The starting design is a nanobody that sits against the loops and adjoining strands of cystatin-C from Paralichthys olivaceus. Every structure and outcome here is computed rather than measured, with each mutation's effect inferred from the predicted interface.

Target: NLVGAPRDINISEAQDALDFAVAKHNSGTNDMFLRQVAEVVRVQRQVVSGNKYIITVKMAKTPCRKDRVVNEVCEIHKDPALAQPYECTFSVWSRPWIPDLQLVGEKC

Starting design: EVQLVESGGGLVQPGRSLTLSCAASGFTSSTGAMGWYRQAPGKQRELVAAIEGGSTYYADSVKGRFTISRDNAKNSIYLQMNSLRPEDTALYYCARGYYRDYEARLVWGQGTQVTVSS

Computed backbone of the complex, before any changes:
């Protein structure tokens, strides 16, 4: 009932939280290209007032532009020099009784 | 063992008022978040109002017309519904935050029907 230790969970339990964090991440980057998750490294859930999802992923660039509607699957660059992968940890706060998600931590 | 019991629903004319009540029992703490949700036929269940630690939340569609309140001594919450409209017709559920297995979840009541019709 109090803040507990984080517990490893399957990404399927945190997919909404990850999608939210990735959208926030993309709106905060200073280039015109979308980044996507290349690899899920670790997914945790911590009981707080609600749930805190702590999600560590590897992000990478795609050729897809932020300012266009993409009608096809947007894939990460195959060339590592263009993909420029990096690791991020997102903390997303979810209270089931409120329809909002909140990004409460972002460390890249 | 935990239980939420709603009451106060009914058939009313547009423009009238109703008060819904929800009594909680079997919980070890009286301080959990609680709220009212509604589901109209063919629609998804939506949050109407919630209360947690003195803070309240209202859906835009009910702001200024509905008021949530809480009586911690009675482990109860209330929803005062004024200026009722036909679109407020729905099954209204009480729900409460509940912590189990390293997860915060909602526990639901069975619901009370509110029908707003001429």
């Amino acid at each position: 009932n109090l803040v507990g230790a984080p517990r490893d969970i399957n990404i399927s339990e945190a997919q909404d939280a990850l999608d939210f964090a990735v959208a926030k991440h993309n709106s905060g980057t200073n280039d015109m290209f979308l980044r996507q998750v290349a690899e899920v490294v670790r997914v945790q859930r911590q009981v707080v007032s609600g749930n805190k999802y702590i999600i560590t992923v590897k992000m990478a660039k795609t050729p897809c532009r932020k300012d266009r509607v993409v009608n096809e699957v947007c894939e990460i660059h195959k060339d590592p020099a263009l993909a420029q992968p990096y690791e991020c940890t997102f903390s997303v706060w979810s209270r089931p009784w409120i329809p909002d998600l909140q990004l409460v931590g972002e460390k890249c | 063992e935990v239980q939420l019991v709603e009451s106060g629903g009914g058939l009313v004319q547009p423009g009238r008022s109703l008060t819904l009540s929800c009594a909680a029992s079997g919980f070890t703490s009286s301080t959990g978040a609680m709220g009212w949700y509604r589901q109209a036929p063919g629609k998804q269940r939506e949050l109407v109002a919630a209360i947690e630690g003195g803070s309240t939340y209202y859906a835009d569609s009910v702001k200024g017309r509905f008021t949530i309140s809480r009586d911690n001594a009675k482990n109860s919450i209330y929803l005062q519904m004024n200026s009722l409209r036909p679109e407020d017709t729905a099954l209204y559920y009480c729900a409460r935050g509940y912590y189990r297995d390293y997860e915060a979840r909602l526990v639901w009541g069975q619901g009370t029907q509110v029908t707003v019709s001429s």

Numbering runs sequentially along each chain, not by an antibody scheme. The binder's Ala33, Glu52 and Leu106 gather around Trp97 in a target loop, while framework Tyr37 hydrogen-bonds to that tryptophan's backbone. Binder Leu47 and Tyr57 rest on target Pro99. CDR3 reaches the strands, where its Tyr102 and Ala104 make backbone hydrogen bonds to target Arg45 and Asn51, respectively.

What does E103A/A104H, in CDR3, do to the starting design?

Result: A predicted loss. Binder Glu103 forms a salt bridge with target Arg45, and Ala104 fits against target Gly50 and Pro96. Alanine cannot keep the bridge and histidine may crowd the site, but the mutant has no reliable placement, and neither mutation can be singled out.

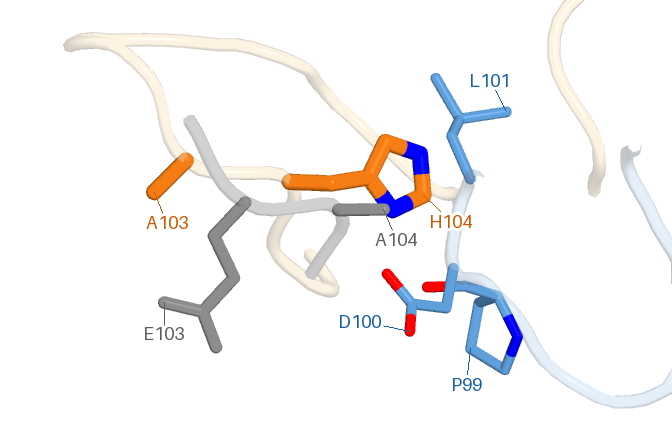
E103A/A104H near target Pro99, Asp100 and Leu101, with the old binder laid onto the new pose, old side chains gray, new ones orange and target residues blue. Dashes in these pictures mark polar contacts in a single prediction; a bond that most other predictions lack is treated as absent in the text.

How does D101Q/L106H, also in CDR3, fare?

Result: It comes out behind in the prediction. Binder Asp101 only grazes target Arg45, whereas Leu106 lies against target Pro96 and Trp97. A polar histidine may suit those rings less well, though the mutations come together and the mutant's position is uncertain.

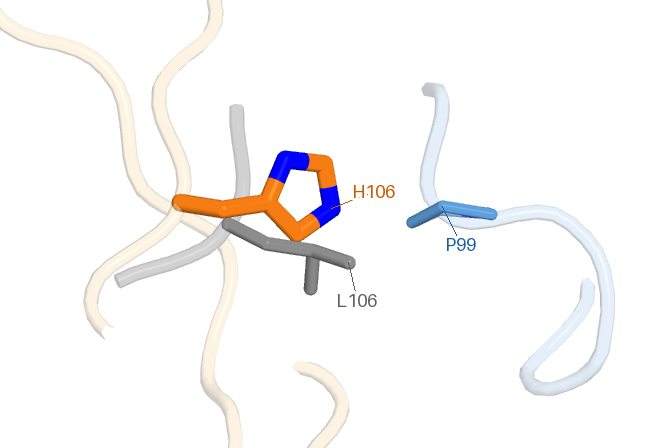
L106H beside target Pro99, with the old binder overlaid on the new pose.

What follows from Y57D/Y99F, which replaces tyrosines in CDR2 and CDR3?

Result: Computed binding goes down. Binder Tyr57 covers target Pro99, while binder Tyr99 touches target Asn1 and Val47 and hydrogen-bonds to the Gly50 backbone. Losing either the first ring or the second hydroxyl could matter, but no trustworthy pose emerges to decide.

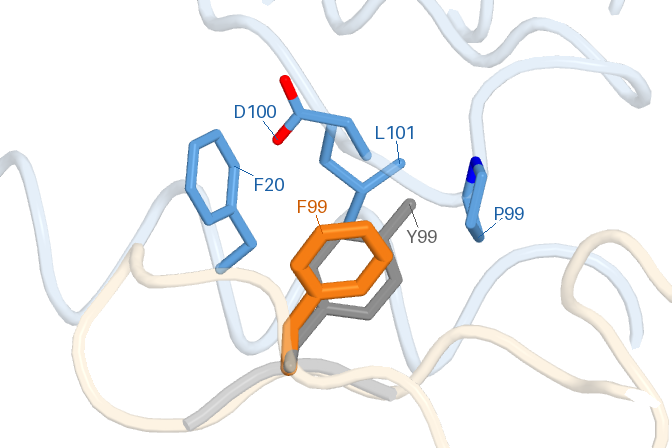
Y99F near target Phe20, Pro99, Asp100 and Leu101, with the old binder overlaid on the new pose.

What happens with Y99D/A104V in CDR3?

Result: A large predicted gain, and this mutant becomes the working design. Binder Asp99 still touches target Val47 but gives up the tyrosine's other contacts. Binder Val104 keeps alanine's contacts and backbone bond while also reaching target Val47. A slightly larger hydrophobic group plausibly fills spare room there, although the credit belongs to the pair.

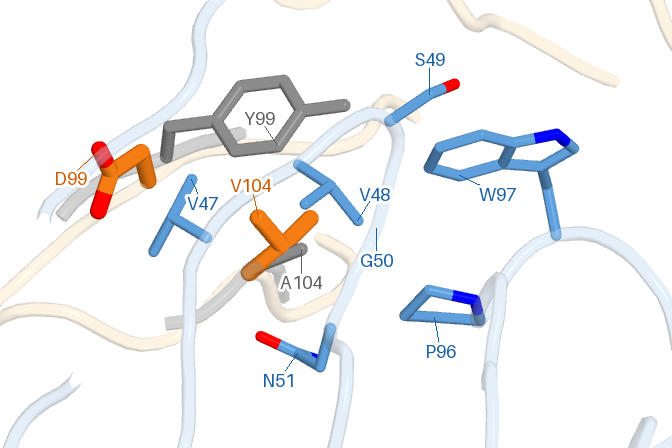
Y99D/A104V among target Val47, Gly50, Asn51 and Pro96.

How does G97A, at the base of CDR3, compare with the working design?

Result: It is predicted to be helpful and is carried forward. Binder Gly97 scarcely reaches target Trp97, but alanine sits against it. The added methyl probably closes a small gap beside the indole ring.

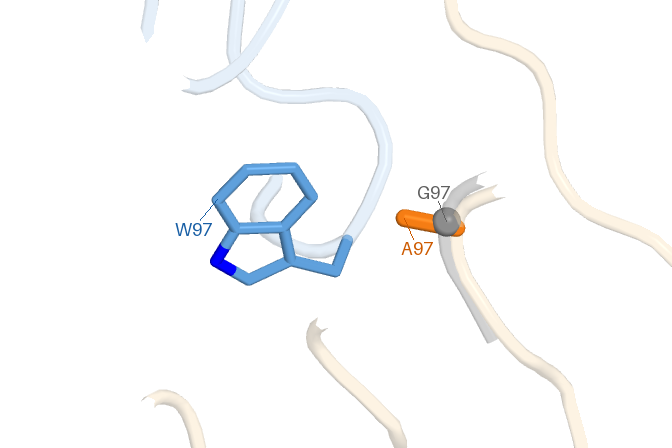
G97A beside target Trp97.

What is the effect of Y57W/E103N, in CDR2 and CDR3?

Result: Computed binding goes up slightly, and both mutations stay. Binder residue 57 shifts from target Ile98 and Pro99 to Trp97 and Ile98. Binder Asn103 still touches target Arg45, trading the salt bridge for a hydrogen bond to target Asn51 and removing a negative charge near target Glu13. Binder Glu52 loses its hydrogen bond to target Ser49. The broader ring or the reduced repulsion may narrowly outweigh these losses.

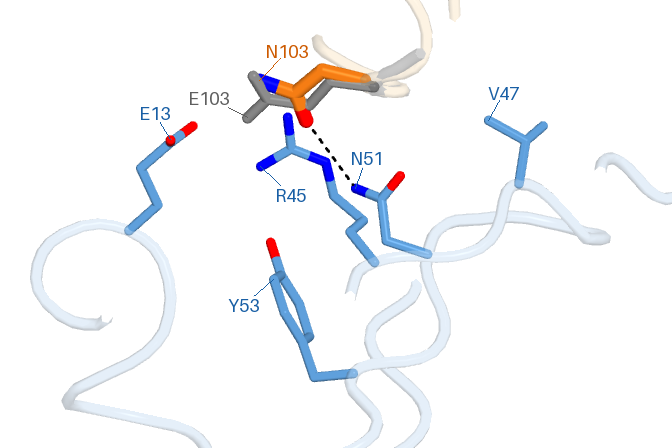
E103N with target Glu13, Arg45 and Asn51.

What does A33W do in CDR1?

Result: It falls far behind in the prediction. Like alanine, the new tryptophan touches target Trp97, and binder Glu52 gains hydrogen bonds to target Asn1 and Ser49. However, binder Tyr37 loses its bond to the target backbone, and binder Leu47 and Ala50 part from target Ile98 and Trp97. The extra bulk seems to unseat the loop.

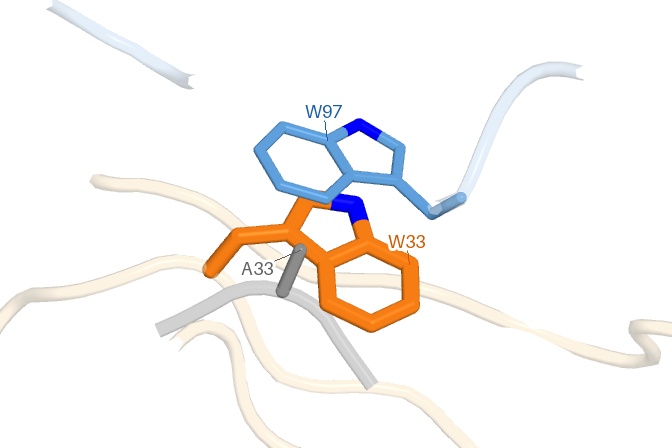
A33W beside target Trp97.

How does D99I, in CDR3, turn out?

Result: A large predicted loss. Binder Asp99 touches target Val47, seemingly a good partner for isoleucine, yet the mutant cannot be placed with confidence. The contacts do not explain this preference for aspartate.

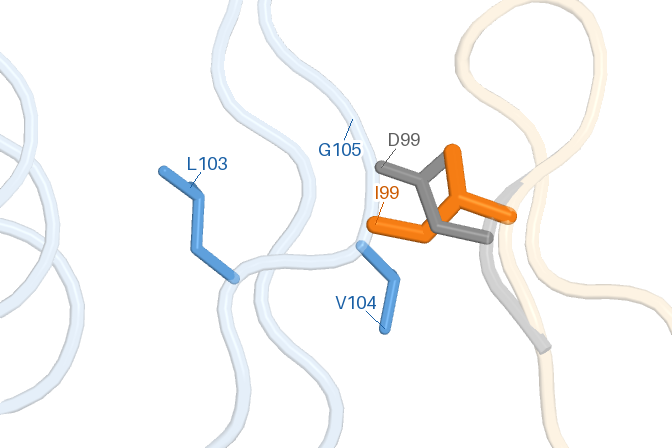
D99I near target Leu103, Val104 and Gly105, with the old binder overlaid on the new pose.

What about V104F, further along CDR3?

Result: It is predicted to be very harmful. Binder Val104 nestles among target Val47, Gly50, Asn51 and Pro96. A phenyl ring is probably too large for that space, though the mutant's own contacts are unreliable.

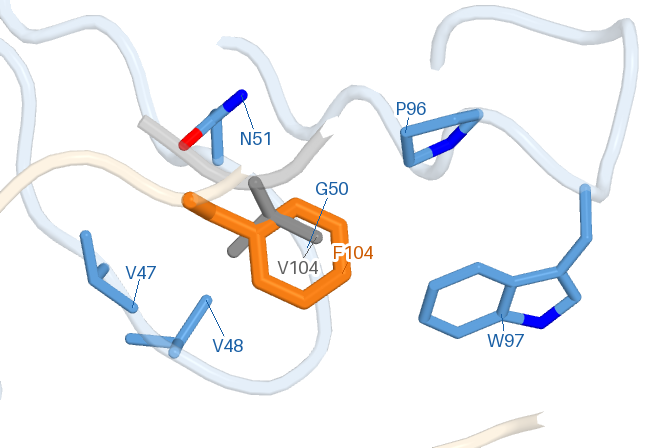
V104F among target Val47, Gly50, Asn51 and Pro96.

What comes of A33Y/E52A, in CDR1 and CDR2?

Result: Computed binding drops sharply, with no dependable pose. Both original side chains touch target Trp97. Tyrosine may crowd it, as tryptophan at binder position 33 seems to, but shortening Glu52 could also contribute.

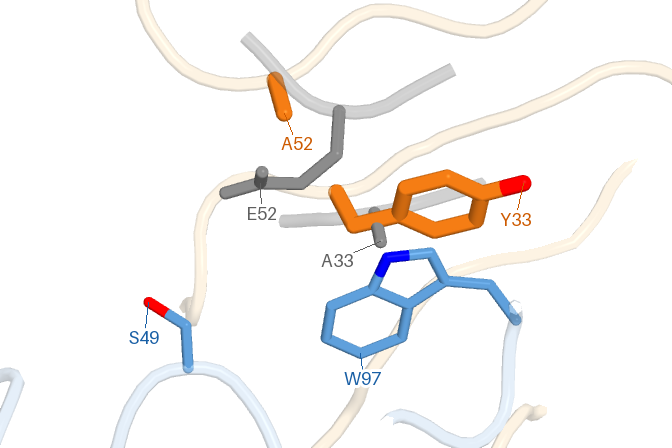
A33Y/E52A with target Ser49 and Trp97.

How does L106I, in CDR3, affect the design?

Result: A large predicted loss. Binder Leu106 lies on target Pro96 and Trp97. Isoleucine has the same size but branches nearer the backbone, so shape may matter here beyond hydrophobicity. The modelled arrangement is too uncertain to confirm this.

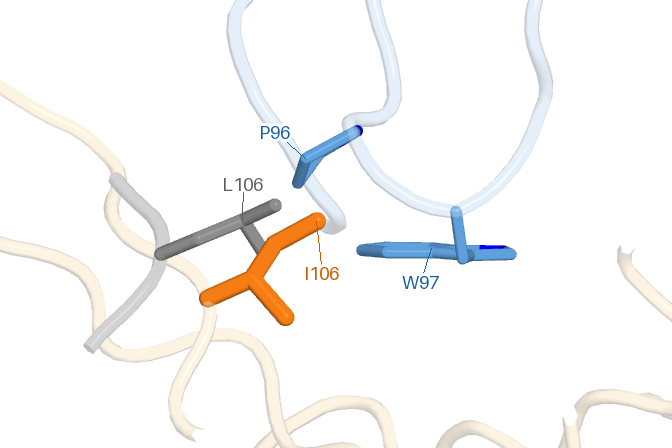
L106I beside target Pro96 and Trp97.

What happens when V104M puts a flexible side chain into CDR3?

Result: The mutant comes out far behind in the prediction. Methionine keeps the backbone bond to target Asn51 and contact with Gly50 and Pro96, but loses valine's packing against Val47 and Asn51. Binder Ala50 and Trp57 also leave target Trp97, suggesting that the longer chain shifts the wider interface.

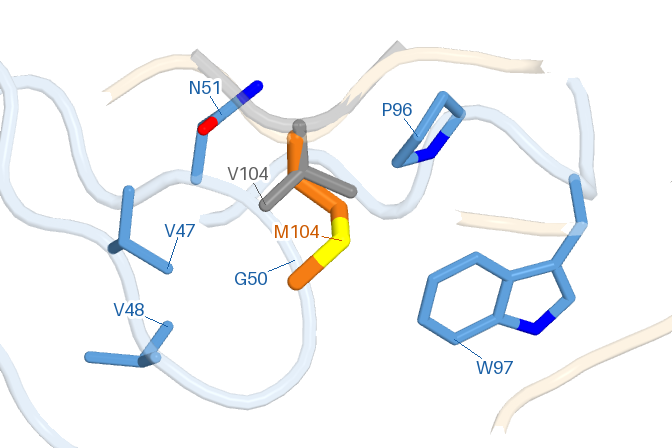
V104M among target Val47, Gly50, Asn51 and Pro96.

And V104Y, at the same position?

Result: Computed binding goes down steeply, and no convincing pose replaces valine's close fit. Together with phenylalanine and methionine, tyrosine points to a size limit between target Val47 and Pro96.

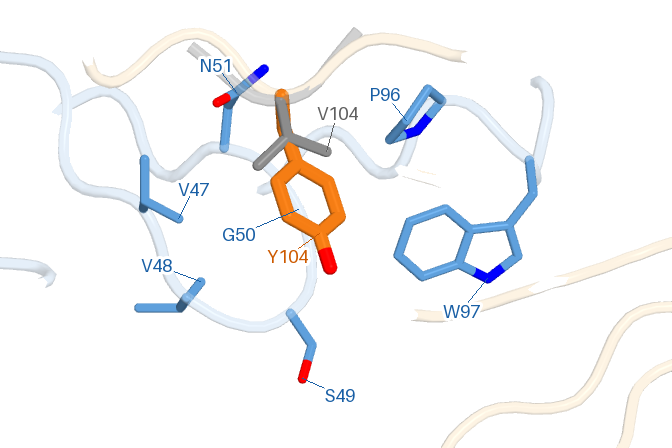
V104Y with target Val47, Gly50, Asn51 and Pro96.

What does E52F/N103D, in CDR2 and CDR3, bring?

Result: A large predicted loss. Binder Phe52 touches target Ile98 as well as Trp97, and binder Thr31 gains a hydrogen bond to target Asn1, but binder Leu47, Ala50 and Trp57 each lose a contact with the target's Trp97 loop. Binder Asp103 keeps asparagine's contacts while returning a negative charge near target Glu13. Crowding, repulsion or both may be responsible.

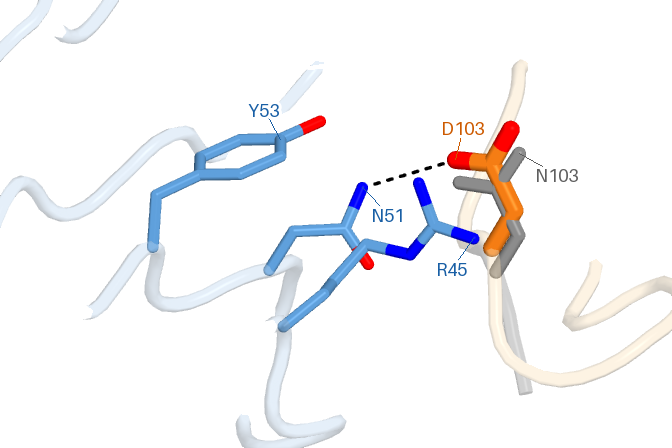
N103D with target Arg45, Asn51 and Tyr53.

How does D101S/Y102G, in CDR3, compare?

Result: It is predicted to be strongly harmful. Binder Ser101 gains a backbone hydrogen bond to target Arg7, and Gly102 retains the one to target Arg45. Gone are the tyrosine's packing and hydrogen bond with target Arg7, along with loop contacts from binder Leu47, Ala50 and Trp57. The missing ring and glycine's flexibility are plausible causes, but serine's role is not separated.

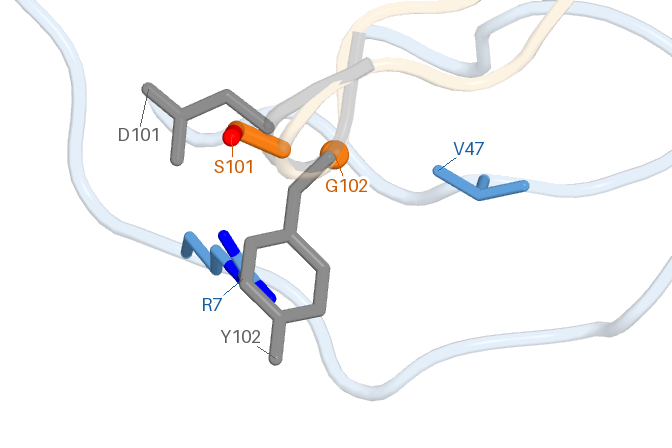
D101S/Y102G with target Arg7 and Val47.

What is the effect of E52M in CDR2?

Result: It is predicted to be harmless, leaving computed binding about level, and the working design keeps Glu52. Either side chain lies against target Trp97, and the mutant adds a hydrogen bond from binder Thr31 to target Asn1. This suggests that the charge at position 52 is dispensable.

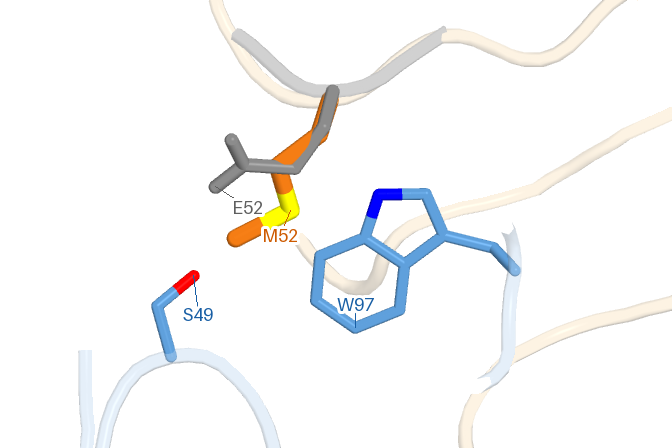
E52M with target Ser49 and Trp97.

How does A33V/A97Q, in CDR1 and CDR3, fare?

Result: It trails by a wide margin in the prediction. Both binder alanines sit directly against target Trp97, so larger replacements may leave that ring too little room. The pose is doubtful, and either mutation could be the cause.

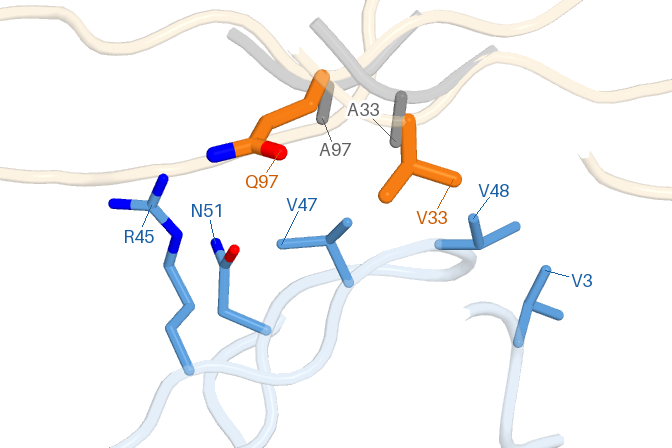
A33V/A97Q near target Val3, Arg45, Val47 and Asn51, with the old binder overlaid on the new pose.

The best design overall carries Y57W/G97A/Y99D/E103N/A104V. It comes out far ahead of the start in the prediction, and its interface is modelled with moderate confidence.

Final design: EVQLVESGGGLVQPGRSLTLSCAASGFTSSTGAMGWYRQAPGKQRELVAAIEGGSTWYADSVKGRFTISRDNAKNSIYLQMNSLRPEDTALYYCARAYDRDYNVRLVWGQGTQVTVSS

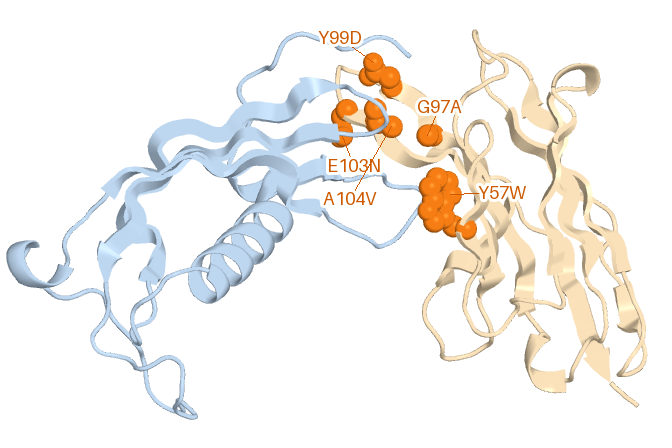
The whole final complex, with the target pale blue, the binder pale orange and side chains that differ from the start as orange spheres.

The predictions favor a binder that encloses target Trp97 without crowding it. On the binder, that means alanines at 33 and 97, leucine at 106, an aromatic ring at 57 and a flexible glutamate or methionine at 52, with Tyr37 bonding to the target backbone. Along CDR3, they favor compact valine at 104, aspartate at 99, tyrosine at 102 against target Arg7 and, more tentatively, neutral asparagine at 103. They disfavor bulk at binder position 33, long or aromatic side chains at 104, and isoleucine at 99 or 106. On the weaker evidence of paired mutations, they also argue against glycine at 102 and a negative charge at 103.